Nanobody substitutions against a DUF3263 domain-containing protein

Target, a DUF3263 domain-containing protein: MALGGEESEQRRRFADSLRHADVSIEELWLRYFTLGGHAGQFEVEAYIHGAIALPALQRDILAHALNERLDELHSGAPRAPYSVDSPREAPDQTPDDEAGGQAGGGPEKESGER

Starting nanobody, numbered sequentially along its chain: QVQLQESGGGLVQAGGSLRLSCAASGSTSSITSMGWYRQAPGKQRELVAVIIRETPAYADSVKGRFTISRDNAKNTVYLQMDSLRPEDTAVYYCNAISSSSPFEEYWGQGTQVTVSS

Predicted starting complex, target first:
């Protein structure tokens, strides 16, 4: 199955951020696992190379693990993006309507304080 | 620092075979994975195959046709490409990742593979 451009961009930017972090892949995986990640270390390494896809939640947990390390280092390096930060669904409040195909009709009852 | 040198590219007919080699030199003791990526004209660079420590992984498009192997004594990775198709035409790049701090990624200069007809 061919990887989508969104996932490829998230992975590429993740790998770029990883080059600025003082963390081994084993340490990164342990952080990811502690945060509730379900993929094994081989799968995480394979994802970094682009050999396999991970579900969006697993990609985001992994991004969070890396960003925690960058915060500990007080690094000015770019943070790893989350899946909702992809160019197709840019969540940075851009007024771009091109993402209209993602008409998320999700019920609003879960987002409120209800 | 690590230097990567590819070899083995060339022109081959569809259905044929090629074997690529990539030798790593320099500070190679911390390299945990080596692999191959390719980039066809007008396309993004994509993974072909990687060997992570001793375990290979392949892109779906090459499974069953390509085989990656590694000679750790020589710090060399090989890509055996069988049943080549015109859509395999690309520049093939060797890649290596060192897991030491800082995390570092190395690339070769690339070798052209052209599959005719």
């Amino acid at each position: 199955m061919a990887l989508g451009g969104e996932e490829s961009e998230q992975r590429r930017r993740f790998a770029d951020s990883l080059r600025h972090a003082d963390v081994s892949i084993e340490e990164l995986w342990l952080r990811y696992f502690t945060l509730g990640g379900h993929a094994g270390q081989f799968e995480v390494e394979a994802y970094i190379h682009g050999a396999i896809a991970l579900p969006a939640l697993q990609r985001d947990i992994l991004a969070h693990a890396l960003n925690e390390r960058l915060d500990e280092l007080h690094s000015g390096a770019p943070r790893a993006p989350y899946s909702v930060d992809s160019p197709r669904e840019a969540p940075d409040q851009t007024p771009d309507d091109e993402a209209g195909g993602q008409a998320g009709g999700g019920p609003e009852k879960e987002s409120g304080e209800r | 620092q690590v230097q990567l040198q590819e070899s083995g590219g060339g022109l081959v007919q569809a259905g044929g075979s090629l074997r690529l080699s990539c030798a790593a030199s320099g500070s190679t003791s911390s390299i945990t994975s080596m692999g191959w990526y390719r980039q066809a004209p007008g396309k993004q660079r994509e993974l072909v195959a990687v060997i992570i420590r001793e375990t290979p992984a392949y892109a779906d498009s090459v499974k069953g046709r390509f085989t990656i192997s590694r000679d750790n004594a020589k710090n060399t990775v090989y890509l055996q490409m069988d049943s080549l198709r015109p859509e395999d035409t690309a520049v093939y790049y060797c890649n290596a990742i060192s897991s030491s701090s800082p995390f570092e990624e190395y690339w070769g200069q690339g070798t052209q593979v052209t599959v005719s007809s």

Every structure and binding outcome described here is a computational prediction, not a measurement.

Variant 1. S101Y replaces the nanobody's CDR3 serine that hydrogen-bonds to target Asp22. Relative to the starting design, the first incumbent, the substitution is predicted to destabilize the complex. The variant cannot be placed reliably on the target, so its contacts are unknown. A rigid, uncharged ring may be a poor partner for this acidic loop residue. Ser101 stays.

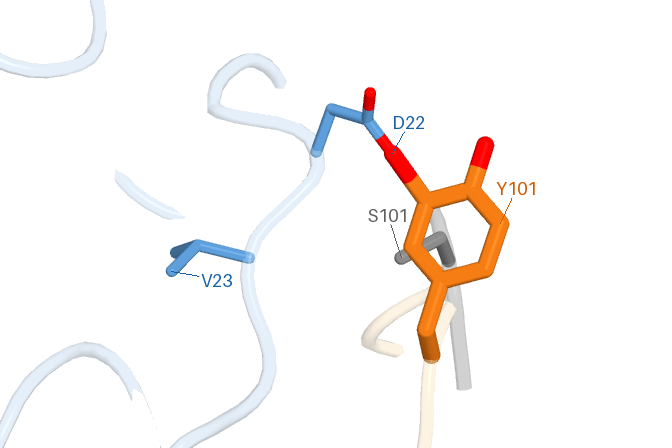
S101Y beside target Asp22 and Val23, with the old side chain in gray, the new one in orange and target residues in blue. The close-ups each come from a single predicted structure, whose polar contacts are dashed; only those that persist from model to model count as bonds in the text.

Variant 2. R53G removes a CDR2 arginine that forms a salt bridge with target Glu45. The predicted stability of the complex is essentially unchanged. Gly53 has no persistent contact with the target, and the nanobody sits somewhat differently. The salt bridge appears dispensable here, perhaps because the repositioning makes up for it. The incumbent is kept.

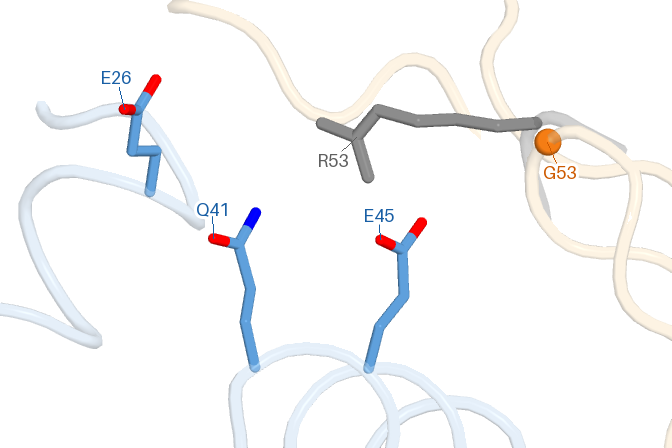
R53G with target Glu26, Gln41 and Glu45.

Variant 3. S33N+S101R changes CDR1 Ser33, which hydrogen-bonds to target His49, and CDR3 Ser101, which hydrogen-bonds to target Asp22. Together they are predicted to stabilize the complex greatly. Asn33 keeps the bond to His49 and also reaches target Glu45. Arg101 forms salt bridges with target Asp22 and Glu27, hydrogen-bonds to the Asp22 backbone and lies against Asp22 and Val23, although it comes near the like charge of target Arg69. A longer polar group at 33 and a flexible cation at 101 both plausibly suit these acidic surroundings, but their contributions cannot be separated. This variant becomes the incumbent.

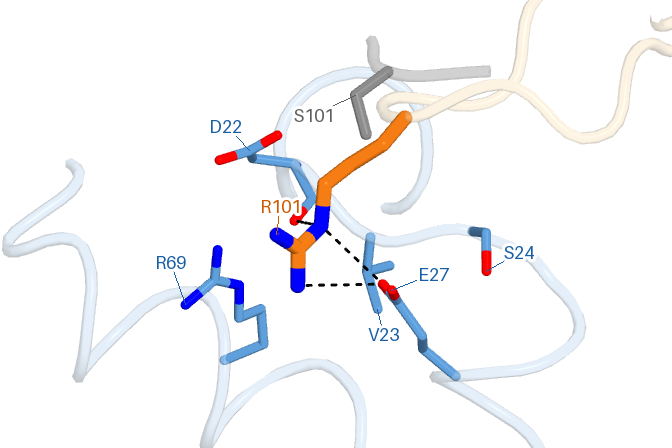
S101R with target Asp22, Val23, Ser24, Glu27 and Arg69.

Variant 4. R53Y+F103Y alters Arg53, the salt-bridge partner of target Glu45, and CDR3 Phe103, which rests on target Leu18 and Ile25 and makes a backbone hydrogen bond with Val23. The pair is predicted to destabilize the complex. Tyr53 only grazes target Gln41 and Glu45, while Tyr103 contacts Leu18, Arg19 and Ile25 without the backbone bond. Since losing Arg53 was tolerated earlier, the cost may come from ring bulk at 53 or a hydroxyl in the nonpolar patch around 103. Neither substitution is retained.

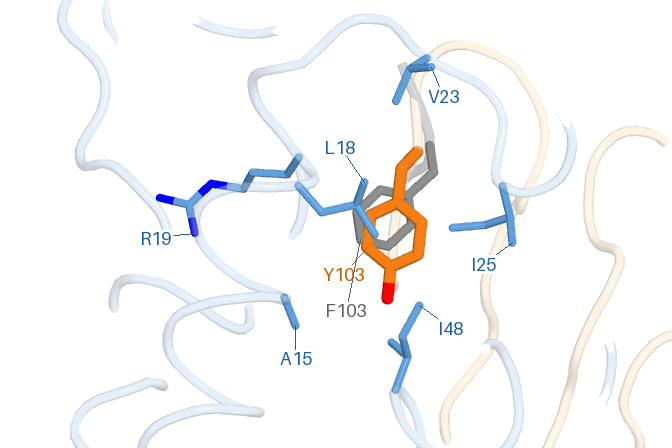
F103Y with target Leu18, Arg19, Val23 and Ile25, the old binder overlaid on the new pose.

Variant 5. V50Y+S100A changes CDR2 Val50, which sits against target His49, and CDR3 Ser100, which brushes target Val23 and Ser24. Strong destabilization of the complex is predicted, and no dependable binding arrangement emerges. Tyrosine may crowd the space around His49, though the loss of the serine hydroxyl could also matter. The incumbent stands.

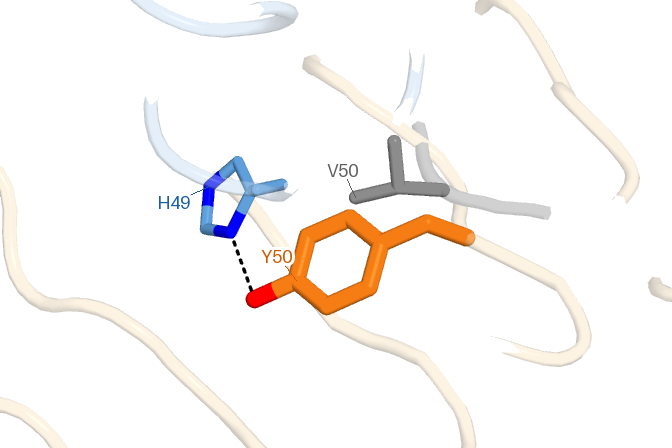
V50Y next to target His49.

Variant 6. A57I enlarges a CDR2 alanine in glancing contact with target Phe42 and Ala51. This is predicted to destabilize the complex sharply. Ile57 does make fuller contact with both residues, but the nanobody's framework Leu47 loses its contact with target Gly50. The branched side chain may act as a wedge, gaining local packing at the expense of the neighboring fit. Ala57 stays.

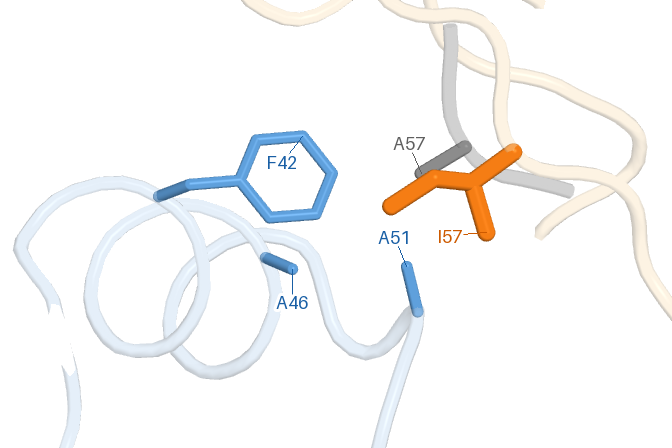
A57I with target Phe42, Ala46 and Ala51.

Variant 7. I52V shortens the CDR2 isoleucine that nestles among target Phe42, Glu45, Ala46 and His49. Although just one carbon is removed, the complex is predicted to be far less stable, and its geometry becomes uncertain. Isoleucine probably fills a space on this helix face that valine leaves partly empty. Ile52 is kept.

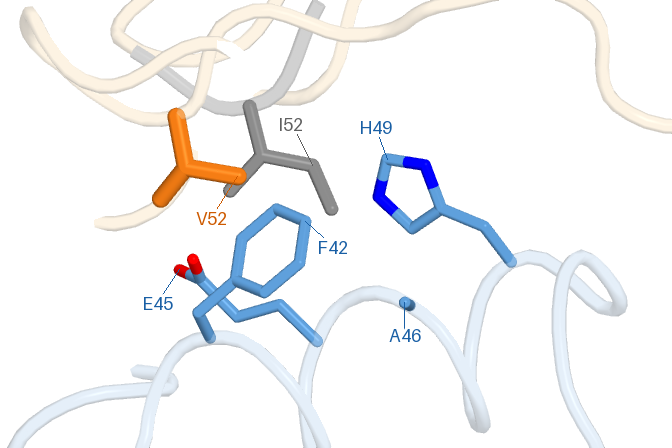
I52V with target Phe42, Glu45, Ala46 and His49.

Variant 8. V50T+F103Y adds hydroxyls at Val50, which lies against target His49, and at Phe103, which contacts target Leu18 and Ile25 and the Val23 backbone. The combination is predicted to destabilize the complex severely, leaving no trustworthy pose. Threonine is close to valine in shape, so polarity at nonpolar contacts is a reasonable suspect. Neither substitution has been tried alone, however, and either could be responsible. Both are dropped.

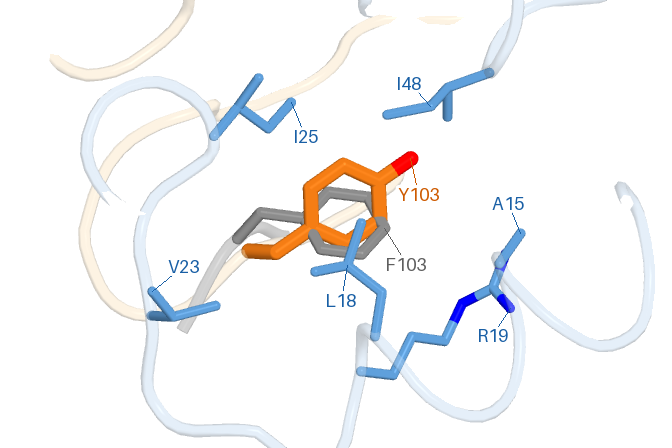
F103Y near target Leu18, Arg19, Val23 and Ile25, the variant overlaid on the earlier design's pose.

Variant 9. N95A trims an asparagine at the base of CDR3 that only skims target His49. The prediction is a large destabilization of the complex, with no well-defined placement of the nanobody. So light a contact does not explain the result. The amide might support the loop or the polar environment around His49. Asn95 remains.

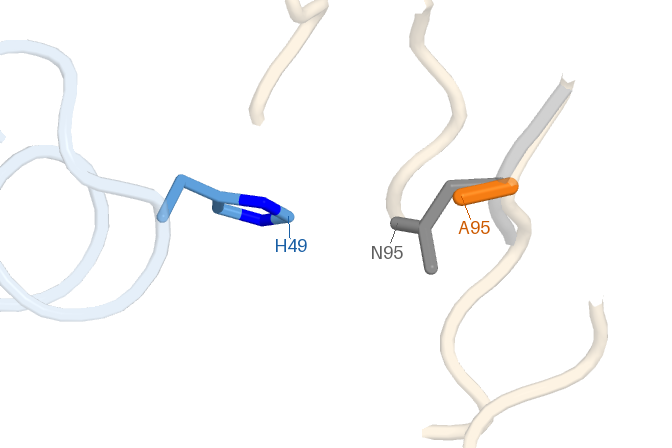
N95A near target His49, the variant overlaid on the earlier design's pose.

Variant 10. E105A removes the CDR3 carboxylate that forms a salt bridge with target Arg19. It is predicted to destabilize the complex substantially, and the variant finds no reliable position on the target. This charge pair likely helps hold CDR3 against the helix bearing Arg19, which a methyl group cannot do. The incumbent keeps Glu105.

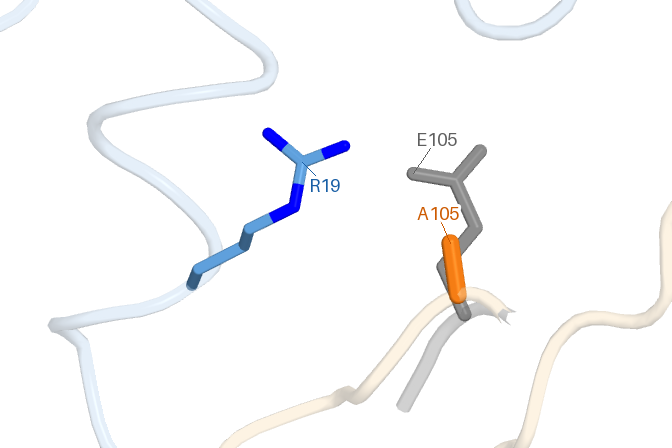
E105A near target Arg19, the variant overlaid on the earlier design's pose.

Variant 11. T55G+P102L changes CDR2 Thr55, which leans on target Phe42, and CDR3 Pro102, which lightly touches target Arg19, Asp22 and Val23. The complex is predicted to be heavily destabilized, and the pose is too uncertain to read. Glycine gives up the side chain that met Phe42, and both substitutions allow more backbone freedom, so either loop could be losing its shape. The pair is set aside.

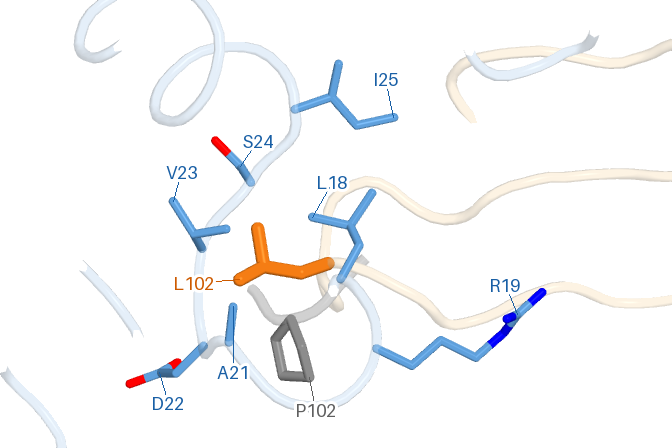
P102L near target Leu18, Arg19, Asp22 and Val23, the variant overlaid on the earlier design's pose.

Variant 12. F103W enlarges the CDR3 ring that contacts target Leu18 and Ile25, at a position whose backbone hydrogen-bonds to Val23. The substitution is predicted to stabilize the complex. Trp103 no longer makes the backbone bond, but it keeps Leu18 and Ile25 and extends to target Ile48 and His49. The broader indole seems to cover more of the largely nonpolar surface where these helices meet. The variant takes over as incumbent, carrying Asn33, Arg101 and Trp103.

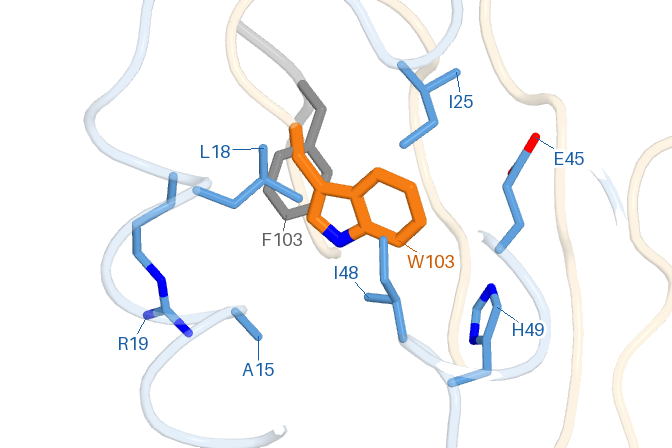
F103W with target Leu18, Ile25, Ile48 and His49.

Variant 13. I52V is now applied to the Trp103 incumbent, where Ile52 still contacts target Phe42, Glu45, Ala46 and His49. Once more it is predicted to destabilize the complex greatly, and again no credible pose results. The added CDR3 packing apparently cannot compensate for a shorter side chain in CDR2. Ile52 stays.

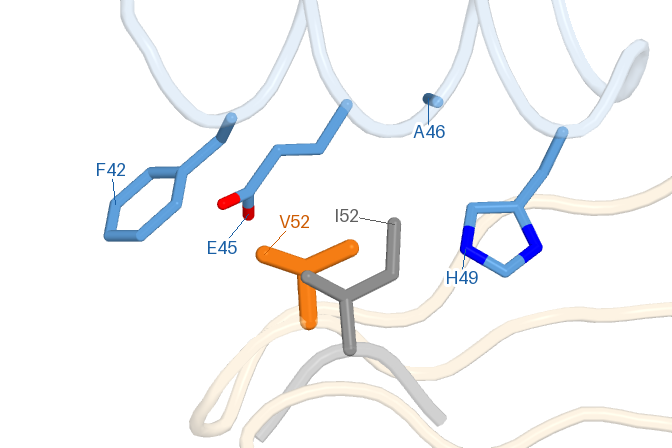
I52V in the Trp103 background, with target Phe42, Glu45, Ala46 and His49.

Variant 14. N95Q lengthens the CDR3 amide that lies just within reach of target His49. Predicted stability stays about level with the incumbent's. Gln95 forms a hydrogen bond to His49, whose benefit may be offset by the cost of ordering a longer side chain. Read alongside N95A, this suggests that having an amide here matters more than its exact reach. Asn95 is retained.

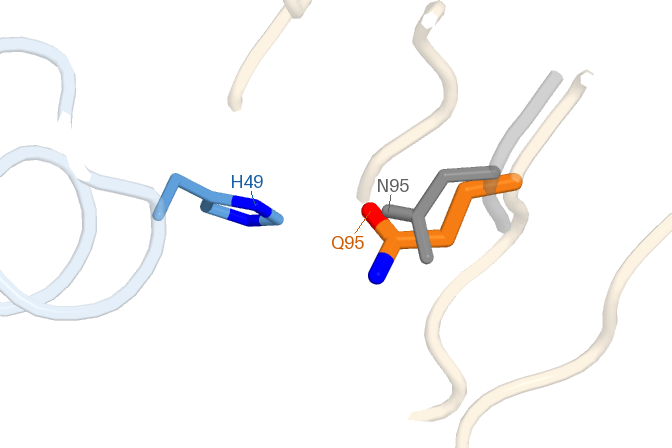
N95Q beside target His49.

Variant 15. T55H puts an imidazole in place of the CDR2 threonine resting on target Phe42. A large loss of complex stability is predicted. His55 still contacts Phe42, but the nanobody moves on the target. The ring may fit only by displacing the rest of the interface, which the compact threonine does not require. The incumbent is unchanged.

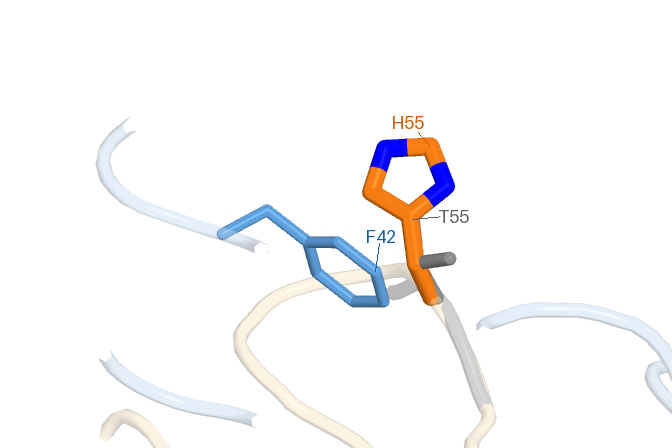
T55H beside target Phe42, the old binder overlaid on the new pose.

Variant 16. I97F replaces a CDR3 isoleucine that lies against target His49. It is predicted to stabilize the complex. Phe97 contacts both His49 and target Ile25, and the pose shifts. The nanobody's Ser99 now rests on Ile25, makes a backbone-to-backbone hydrogen bond with it and also hydrogen-bonds to target Glu45. Trp103, meanwhile, leaves target Leu18, Ile25 and Ile48. The phenyl ring appears to take over part of the nonpolar patch and seat the loop differently, so the gain probably reflects the whole rearrangement. Phe97 joins the incumbent.

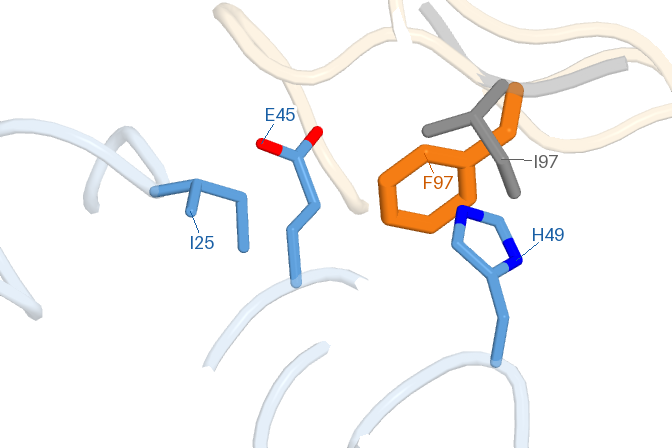
I97F with target Ile25, Glu45 and His49.

Variant 17. P102T replaces the CDR3 proline, which in the current pose fits against target Leu18, Val23, Ser24 and Ile25. The change is predicted to destabilize the complex. Thr102 merely grazes target Arg19, and contacts are lost between nanobody Leu47 and target His49, Phe97 and target Ile25, and Trp103 and target Asp22. Nanobody Arg53 gains a salt bridge to target Glu26, and Arg101 settles against Asp22 with a salt bridge of its own. These charge pairs seem not to repay the lost packing and the rigidity of proline. Pro102 stays.

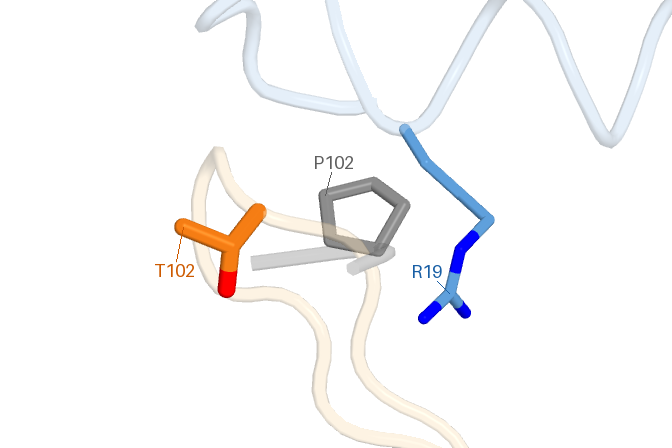
P102T near target Arg19, the old binder overlaid on the new pose.

Variant 18. N33R+A57P changes CDR1 Asn33, which hydrogen-bonds to target Glu45 and His49, and CDR2 Ala57, which lightly touches target Phe42 and Ala51. Together they are predicted to destabilize the complex profoundly, and the nanobody has no convincing placement. Arginine may be too long for the space by His49 despite the nearby acid, or proline may distort the CDR2 backbone. The pair does not distinguish these possibilities, and neither substitution is kept.

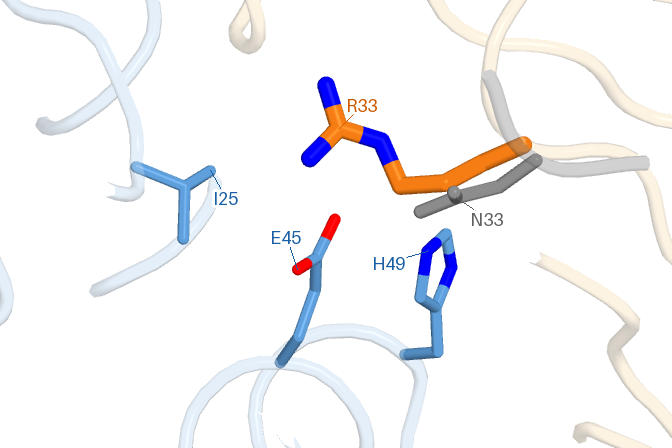
N33R near target Ile25, Glu45 and His49, the variant overlaid on the earlier design's pose.

Variant 19. E105L exchanges the CDR3 glutamate paired with target Arg19 for a nonpolar residue of similar size. The predicted result is a much less stable complex with no reliable pose. Leucine preserves bulk that alanine did not, yet fares similarly, which points to the carboxylate as the important feature. Glu105 is retained.

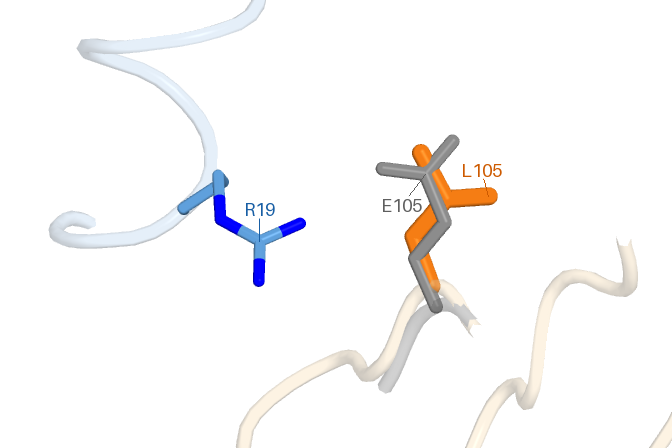
E105L near target Arg19, the variant overlaid on the earlier design's pose.

The best design overall is variant 16, which carries S33N+I97F+S101R+F103W. It is predicted to form a far more stable complex than the starting nanobody, with a well-defined interface.

Final sequence: QVQLQESGGGLVQAGGSLRLSCAASGSTSSITNMGWYRQAPGKQRELVAVIIRETPAYADSVKGRFTISRDNAKNTVYLQMDSLRPEDTAVYYCNAFSSSRPWEEYWGQGTQVTVSS

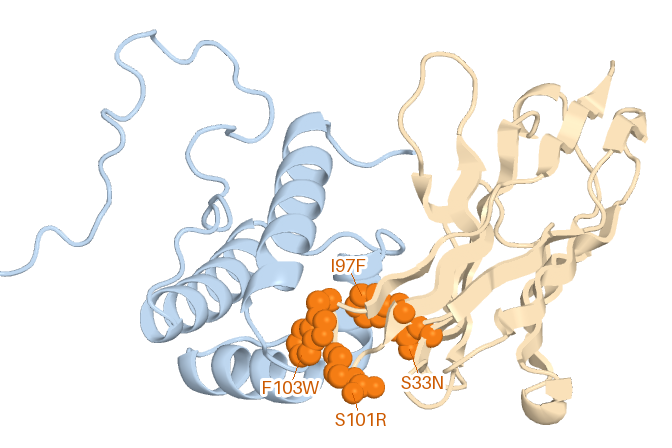
The final complex, with the target in pale blue, the nanobody in pale orange and the side chains that differ from the start as orange spheres.

The predictions favor a binder that closely surrounds target His49. Nanobody Asn33 and framework Tyr37 supply hydrogen bonds, while Leu47, Val50, Ile52 and Phe97 supply nonpolar packing. Along the helix bearing target Phe42, Glu45 and Ala46, exact size appears to matter, with isoleucine favored at 52, threonine at 55 and alanine at 57. Position 95 appears to need an amide, either asparagine or glutamine.

In CDR3, the predictions favor an aromatic ring at 97 bridging target Ile25 and His49, with Ser99 bonding to the Ile25 backbone and to Glu45. Proline at 102 covers target Leu18 and Val23 through Ile25. Tryptophan is favored at 103, though in the final pose it lies against target Arg19 and Asp22, away from the patch it first occupied. The clearest charge requirement is a carboxylate at 105 facing target Arg19. The salt bridge from Arg53 to target Glu45 looks optional, and a hydrogen bond from framework Gln44 to target Arg12 is untested. Arg101 entered only together with Asn33 and is not among the final pose's main contacts, so its own value remains uncertain.

The predictions disfavor shortening Ile52, putting bulkier residues at 55 or 57, stripping the amide from 95, placing tyrosine at 101, replacing Pro102 and neutralizing Glu105. Tyrosine or threonine at 50 and tyrosine at 103 also warrant caution, although they were tried only in combinations. Throughout, a new contact appears to help only when the interface as a whole still fits.